Designing a minibinder against a DinB family protein

A histidine sits near the middle of this site, flanked by other histidines on one side and by exposed phenylalanines on the other. It belongs to the target, a DinB family protein from Chitinophaga.

Target sequence: MKNELLAELDKNSEELFRLLSSFSHEAFNAVPFPGSWTPGQVAKHLSMSETGVAEVLFGNTRPTERPANEQVPAIRATFLDFDIKFKSPDVIDPRMQEYFQEKLIASFRDSREKLRKAIGELDLTETVADFEFPGFGFLTRQEMINFAIVHSIRHTRQLKNIAEKVLS

Starting binder, a helical protein of 82 residues: MSLEEKLYKVAEKVGPLYDFAVDYFYELRDSDISDEDLEKIKENLKKFKKRHAEGGNKDLAELGELMIEFIESVLEEREKKK

Predicted structure:
Amino acid sequence: MKNELLAELDKNSEELFRLLSSFSHEAFNAVPFPGSWTPGQVAKHLSMSETGVAEVLFGNTRPTERPANEQVPAIRATFLDFDIKFKSPDVIDPRMQEYFQEKLIASFRDSREKLRKAIGELDLTETVADFEFPGFGFLTRQEMINFAIVHSIRHTRQLKNIAEKVLS
Amino acid sequence: MSLEEKLYKVAEKVGPLYDFAVDYFYELRDSDISDEDLEKIKENLKKFKKRHAEGGNKDLAELGELMIEFIESVLEEREKKK
């Protein structure tokens, strides 16, 4: 289980950081088409989310009184259905700002390493206590880690679609 | 401001994990989740909103309210397509 999660995270990291580095500075901060985030906005979103996940993984926990993987199949199925279109064209991201591409990527690698460390070192059967997922309650470490991984895979596909439209 | 703009703005304000929770709700909208399960999530969100309002966490209570509105909008759209 830990080795599979680490392998999946590492495979995603390879593609994700290759894509992020492939954008010119201008393309990294440009809206590629109406209703889309910029590559910089996607990267910042992922970096901040994964920093938050790592913080709660290393935070307070309690014993789990249900199967520790109970919600993993639903979490993965929801994010990994690649036939679902990503966000409506009329969406406006309130985080409209420019990012220094190389600095943001370096910061994101640091966040990714914290997540990687948590997967390798912690008891993944415990329930995180410092974050209640709205509508779903308190999740186990492995449920939170699966969320982070499949969330990143979904946004990596978003970045790939952006790259195909702006770098061709 | 659209509901999506409000959701992400409040989520960013309360913490980065809530951006990720908002993303999950958008994926749920487009999934085959049942109307019954959406109603259960909505009931849990009402409790979430109430706890945070009573605890003085106005921004998390607002997030709960916006997520309830999101679920209601999904159920309305599904009813229109019947």

Every structure here was modelled, and every statement about binding comes from a computed assessment of the interface, not a measurement. Substitutions always refer to the binder, whose second helix lay across the site.

The first design made F20L. The binder's Phe20 had rested against the target's Val53, Phe147 and His151. The substitution was predicted to strengthen binding and entered the running best. Leu20 kept Phe147 and His151 but left Val53, while the binder's Tyr24 reached the target's Ile75. A smaller hydrophobe may have let the helix settle more comfortably.

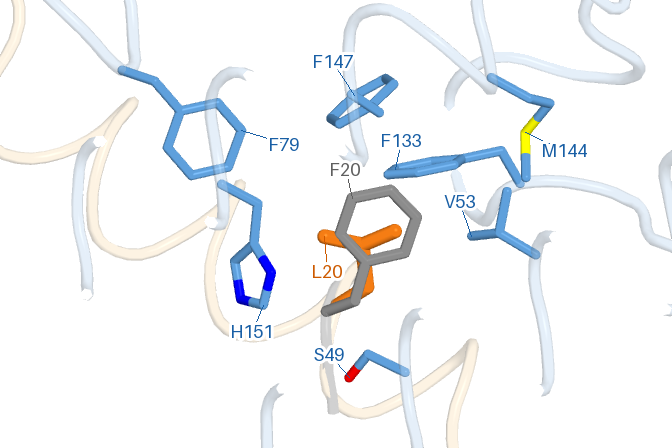
F20L beside target Val53, Phe147 and His151, with the old side chain gray, the new one orange and the target's residues blue. Throughout, dashed lines are the polar contacts of just the one model drawn; the text follows the consensus of the predictions, so the two can differ.

L20Q/L28V/L63K altered leucines that met the target at Phe147 and His151 (Leu20), at Thr78 and Phe136 (Leu28), and marginally at Pro134 (Leu63). This design scored far below the running best. No reliable bound arrangement emerged, so new contacts could not be read. Polar side chains at 20 and 63 may have disturbed the interface or the binder's core.

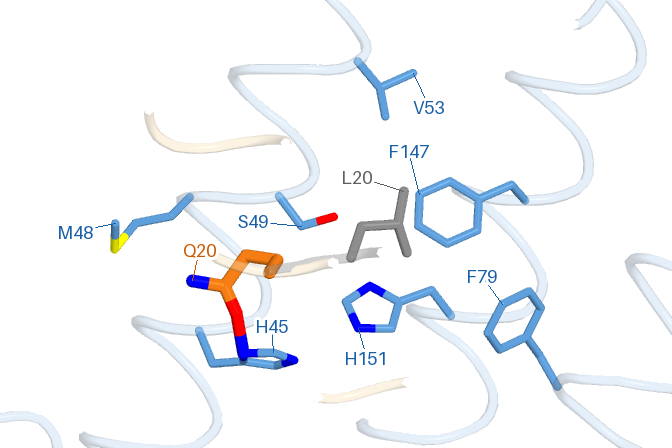
L20Q among target Val53, Phe79, Phe147 and His151.

L20H/E27S/R51N replaced Leu20 again, along with Glu27, which lay against target Thr78 and Phe79 and paired with Arg154, and Arg51, which paired with target Glu132. Binding was predicted to weaken sharply. His20 hydrogen-bonded to target His151, but both salt bridges disappeared. One new hydrogen bond may not have repaid those losses and the cost of burying a polar ring.

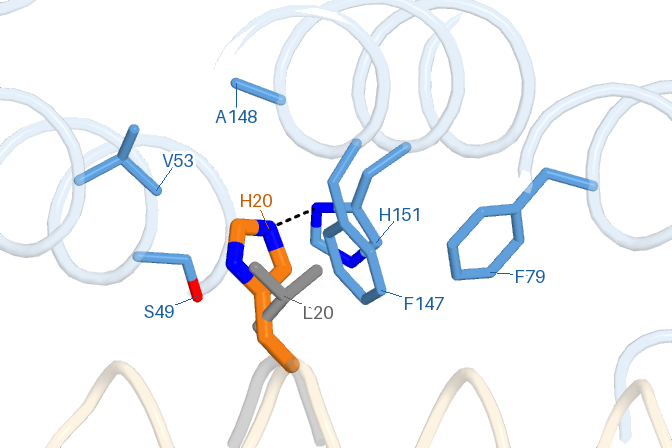
L20H near target Ser49, Phe147 and His151.

In D23Q/Y24L/R29Y, Asp23 had been hydrogen-bonded to target His45, His151 and His155, and Tyr24 had nestled among Ile75, Thr78, Phe79, Phe133, Phe136 and Phe147. Arg29 had no regular partner. The combination was expected to reduce affinity greatly. Gln23 only grazed the histidines, Leu24 lost Ile75 and Phe147, and Tyr29 found nothing. The carboxylate's hydrogen bonds and the ring's reach were both plausible causes.

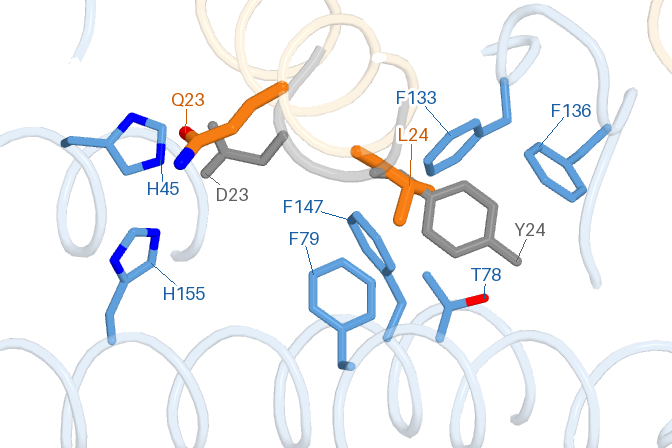
Y24L and D23Q with target His45, Phe79, Phe133, Phe147 and His155.

L20Y/Y24W/R51Q enlarged both residues facing target Phe147 and removed the arginine paired with Glu132. It was predicted to be severely damaging. Tyr20 added target Ser49, Val53 and Phe133, Trp24 exchanged Thr78 for Leu139, and Gln51 lost its partner. The larger rings may have crowded the site, though the missing salt bridge could also have mattered.

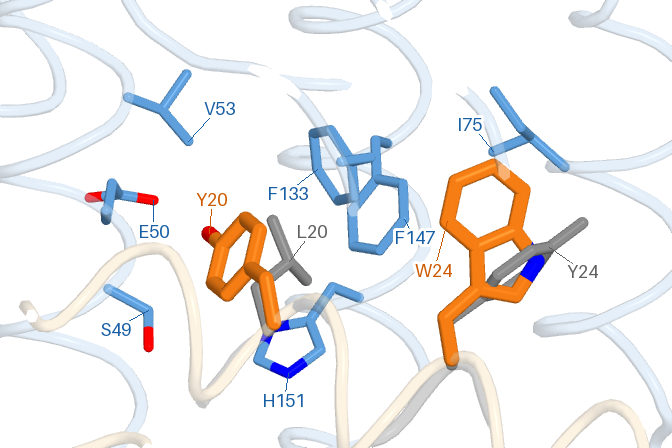
Y24W and L20Y with target Ser49, Val53, Ile75, Phe133 and Phe147.

E4Q/Y8F/D30F worked at the margins, where Glu4 and Tyr8 touched target Ile92 and Asp30 brushed Ile84. Predicted binding was essentially unchanged, and the design was not kept. Gln4 skimmed target Asp90, Phe8 shifted to Val91, and Phe30 leaned on Ile84. These exposed contacts were probably easy to trade.

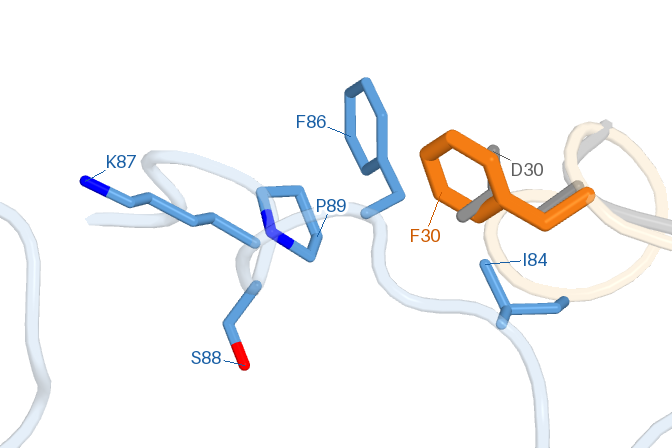
D30F beside target Ile84, Phe86 and Lys87.

Y24R changed only the tyrosine lodged among the target's phenylalanines. It scored below the running best. Arg24 hydrogen-bonded to the backbone of target Ala74 and Ile75 and kept Phe133 and Phe147, but lost Thr78, Phe79 and Phe136. A slender, charged side chain apparently filled this hydrophobic pocket less well than a ring.

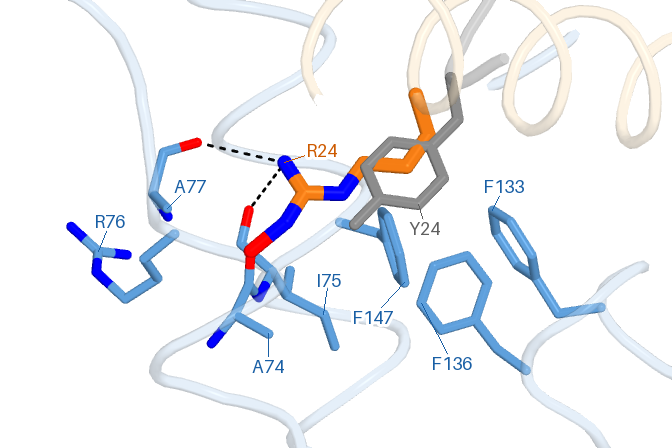
Y24R with target Ala74, Ile75, Phe133 and Phe147.

Next came E5Q/Y8M/E27A. Glu5 had no lasting contact, Tyr8 touched target Ile92, and Glu27 still met Thr78, Phe79 and Arg154. The set was expected to enhance affinity and became the running best. Gln5 remained free, Met8 met target Asp93, and Ala27 kept only Phe79. The binder's Leu20 and Asp23 now also reached Phe79, and Tyr24 hydrogen-bonded to the target's Ala74 backbone. A small residue at 27 may have let the helix sit closer; in this combination, the Arg154 salt bridge was dispensable.

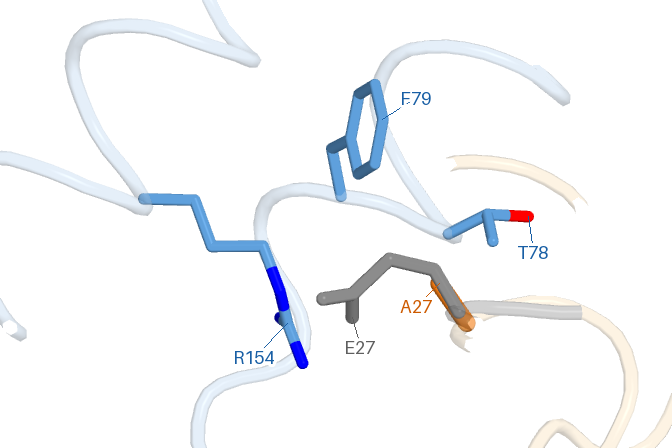
E27A with target Thr78, Phe79 and Arg154.

M8W/E12V/Y24A replaced Met8, beside target Asp93, Glu12, paired with target Arg95, and the pocket tyrosine. The design was predicted to weaken binding. Trp8 reached target Trp37, His45 and Val91, and Val12 met Pro94, but Ala24 retained only Phe79 and Phe133. Added packing at the edge probably could not offset a vacated pocket.

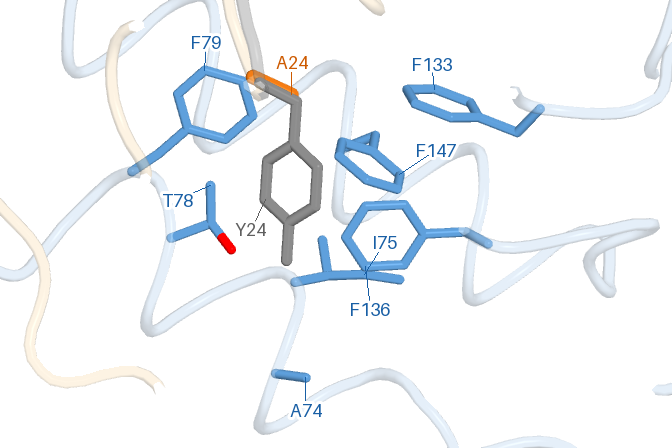
Y24A with target Ile75, Phe79, Phe133, Phe136 and Phe147.

E12V/D19E/D30E changed Glu12, still paired with target Arg95, Asp19, which touched His45, and Asp30, which touched Ile84. This was predicted to be advantageous, and all three substitutions were carried forward. Val12 lay against target Pro94 and Arg95, while Glu19 hydrogen-bonded to His45 and formed a salt bridge with Arg95. Glu30 only skimmed Lys87. The binder's Gln5 also gained a hydrogen bond to the target's Ile92 backbone, and Met8 reached Trp37. The longer acid at 19 seemed to take over the charge pairing, freeing position 12 for hydrophobic contact.

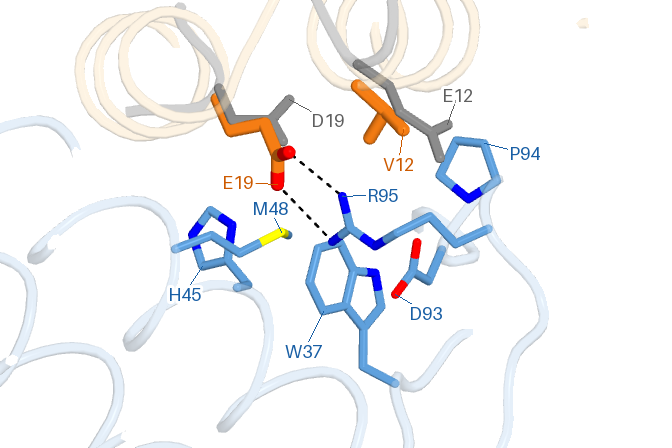
D19E and E12V with target His45, Pro94 and Arg95.

L17Q/D23H/Y24E altered Leu17, seated on target Gly52, Val53, Val56 and Phe131, along with the histidine-binding aspartate and the pocket tyrosine. A large drop in affinity was predicted. Gln17 lost Val53, and His23 touched target Trp37 and His45 without the former hydrogen bonds. Glu24 paired with target Arg154 but gave up Ile75, Thr78 and Phe136. Polar groups on hydrophobic patches and the loss of the acid at 23 probably compounded each other.

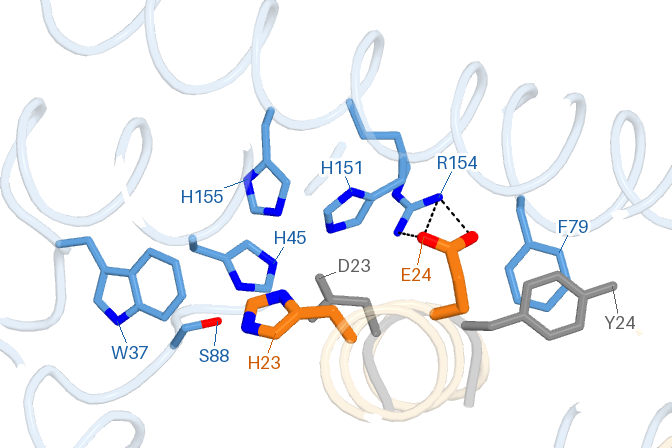
Y24E and D23H with target Trp37, His45, Phe79, His151 and Arg154.

In V12K/Y18F/F48I, Val12 had touched target Pro94 and Arg95, Tyr18 had touched Phe131 and Pro134, and Phe48 had touched Glu132 and Pro134. The result scored below the running best. Phe18 and Ile48 kept the same partners, but Lys12 placed a positive charge near target Arg95, and the binder's Gln5 came away from Ile92. Charge repulsion was the likeliest explanation, though it was not tested alone.

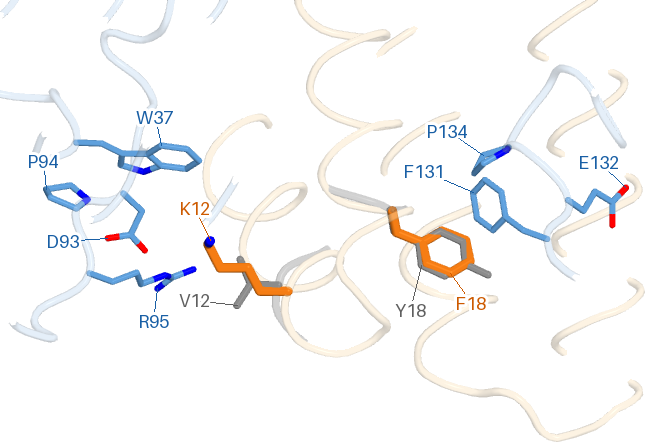
Y18F and V12K with target Pro94, Arg95, Phe131 and Pro134.

D32V changed a loop residue with no stable target partner. It was predicted to be tolerated, without gain, and was not retained. Val32 likewise stayed clear of the target, which probably explained the neutral result.

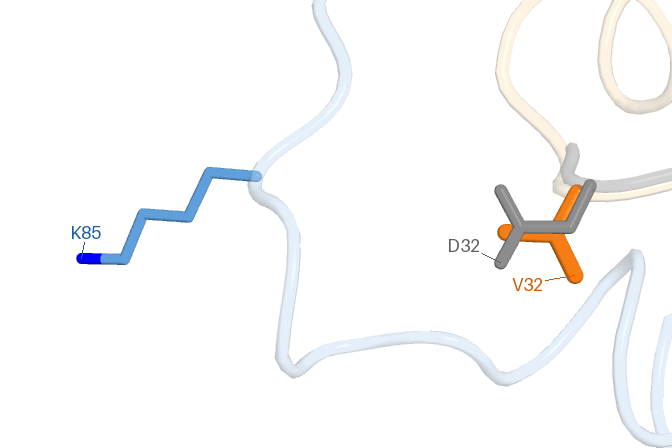
D32V with target Lys85.

P16G/E30D/F48Y replaced Pro16, against target Met48, Glu30, at the fringe of Lys87, and Phe48, on Glu132 and Pro134. It scored about level with the running best, which stayed in place. Gly16 hardly reached Met48 and Asp30 had no partner, while Tyr48 preserved the old contacts. The proline's packing may have contributed little.

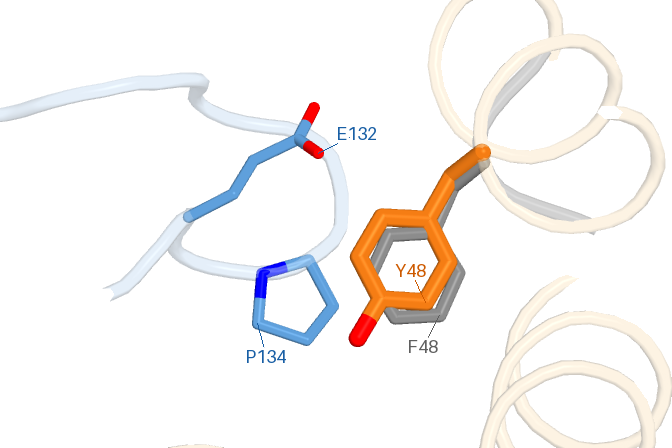
F48Y with target Glu132 and Pro134.

D23E/E30H/D32E lengthened the aspartate bonded to the target's histidines and changed the peripheral Glu30, near target Lys87, and the unpartnered Asp32. Affinity was expected to stay about the same, and the design was not adopted. Glu23 kept the hydrogen bonds to target His45, His151 and His155. His30 touched target Phe86 and bonded to the Lys87 backbone, while Glu32 stayed free. Unlike glutamine or histidine at 23, glutamate preserved the carboxylate, suggesting that this group mattered more than chain length.

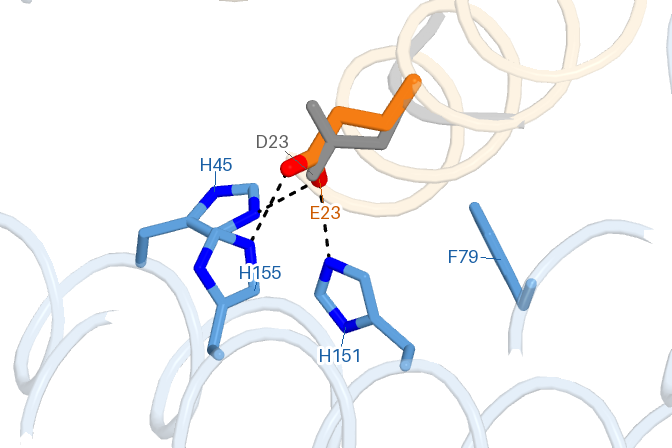
D23E with target His45, Phe79, His151 and His155.

The best design overall carried E5Q/Y8M/E12V/D19E/F20L/E27A/D30E. It was predicted to bind far more strongly than the starting binder, with a confidently modelled interface.

Final sequence: MSLEQKLMKVAVKVGPLYELAVDYFYALRESDISDEDLEKIKENLKKFKKRHAEGGNKDLAELGELMIEFIESVLEEREKKK

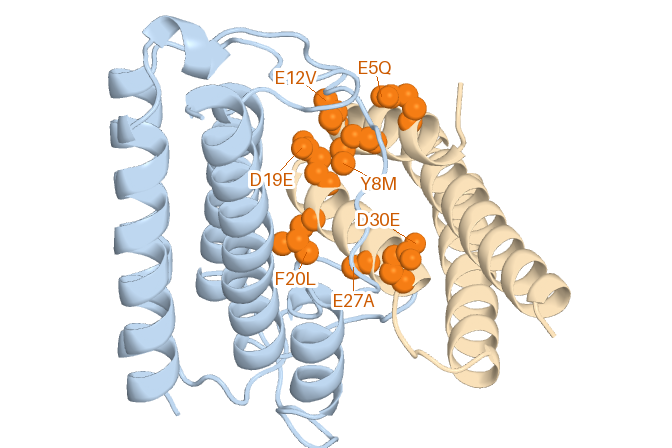
The final complex, with the target pale blue, the binder pale orange and the side chains that differ from the start as orange spheres.

For this target, the predictions favor an interface carried by binder positions 20, 23 and 24. Position 20 suits leucine against target Phe147 and His151, position 23 a carboxylate facing His45, His151 and His155, and position 24 tyrosine in the phenylalanine-lined pocket. Less certainly, because these were changed only in groups, they favor alanine at 27 beside target Phe79, glutamate at 19 and valine at 12 around Arg95, leucine at 17 on Val53, and arginine at 51 opposite Glu132. Positions 30 and 32 appear permissive. The predictions argue against bulky or polar residues at 20, removing the acid at 23, shrinking or charging the side chain at 24, and placing a positive charge near target Arg95.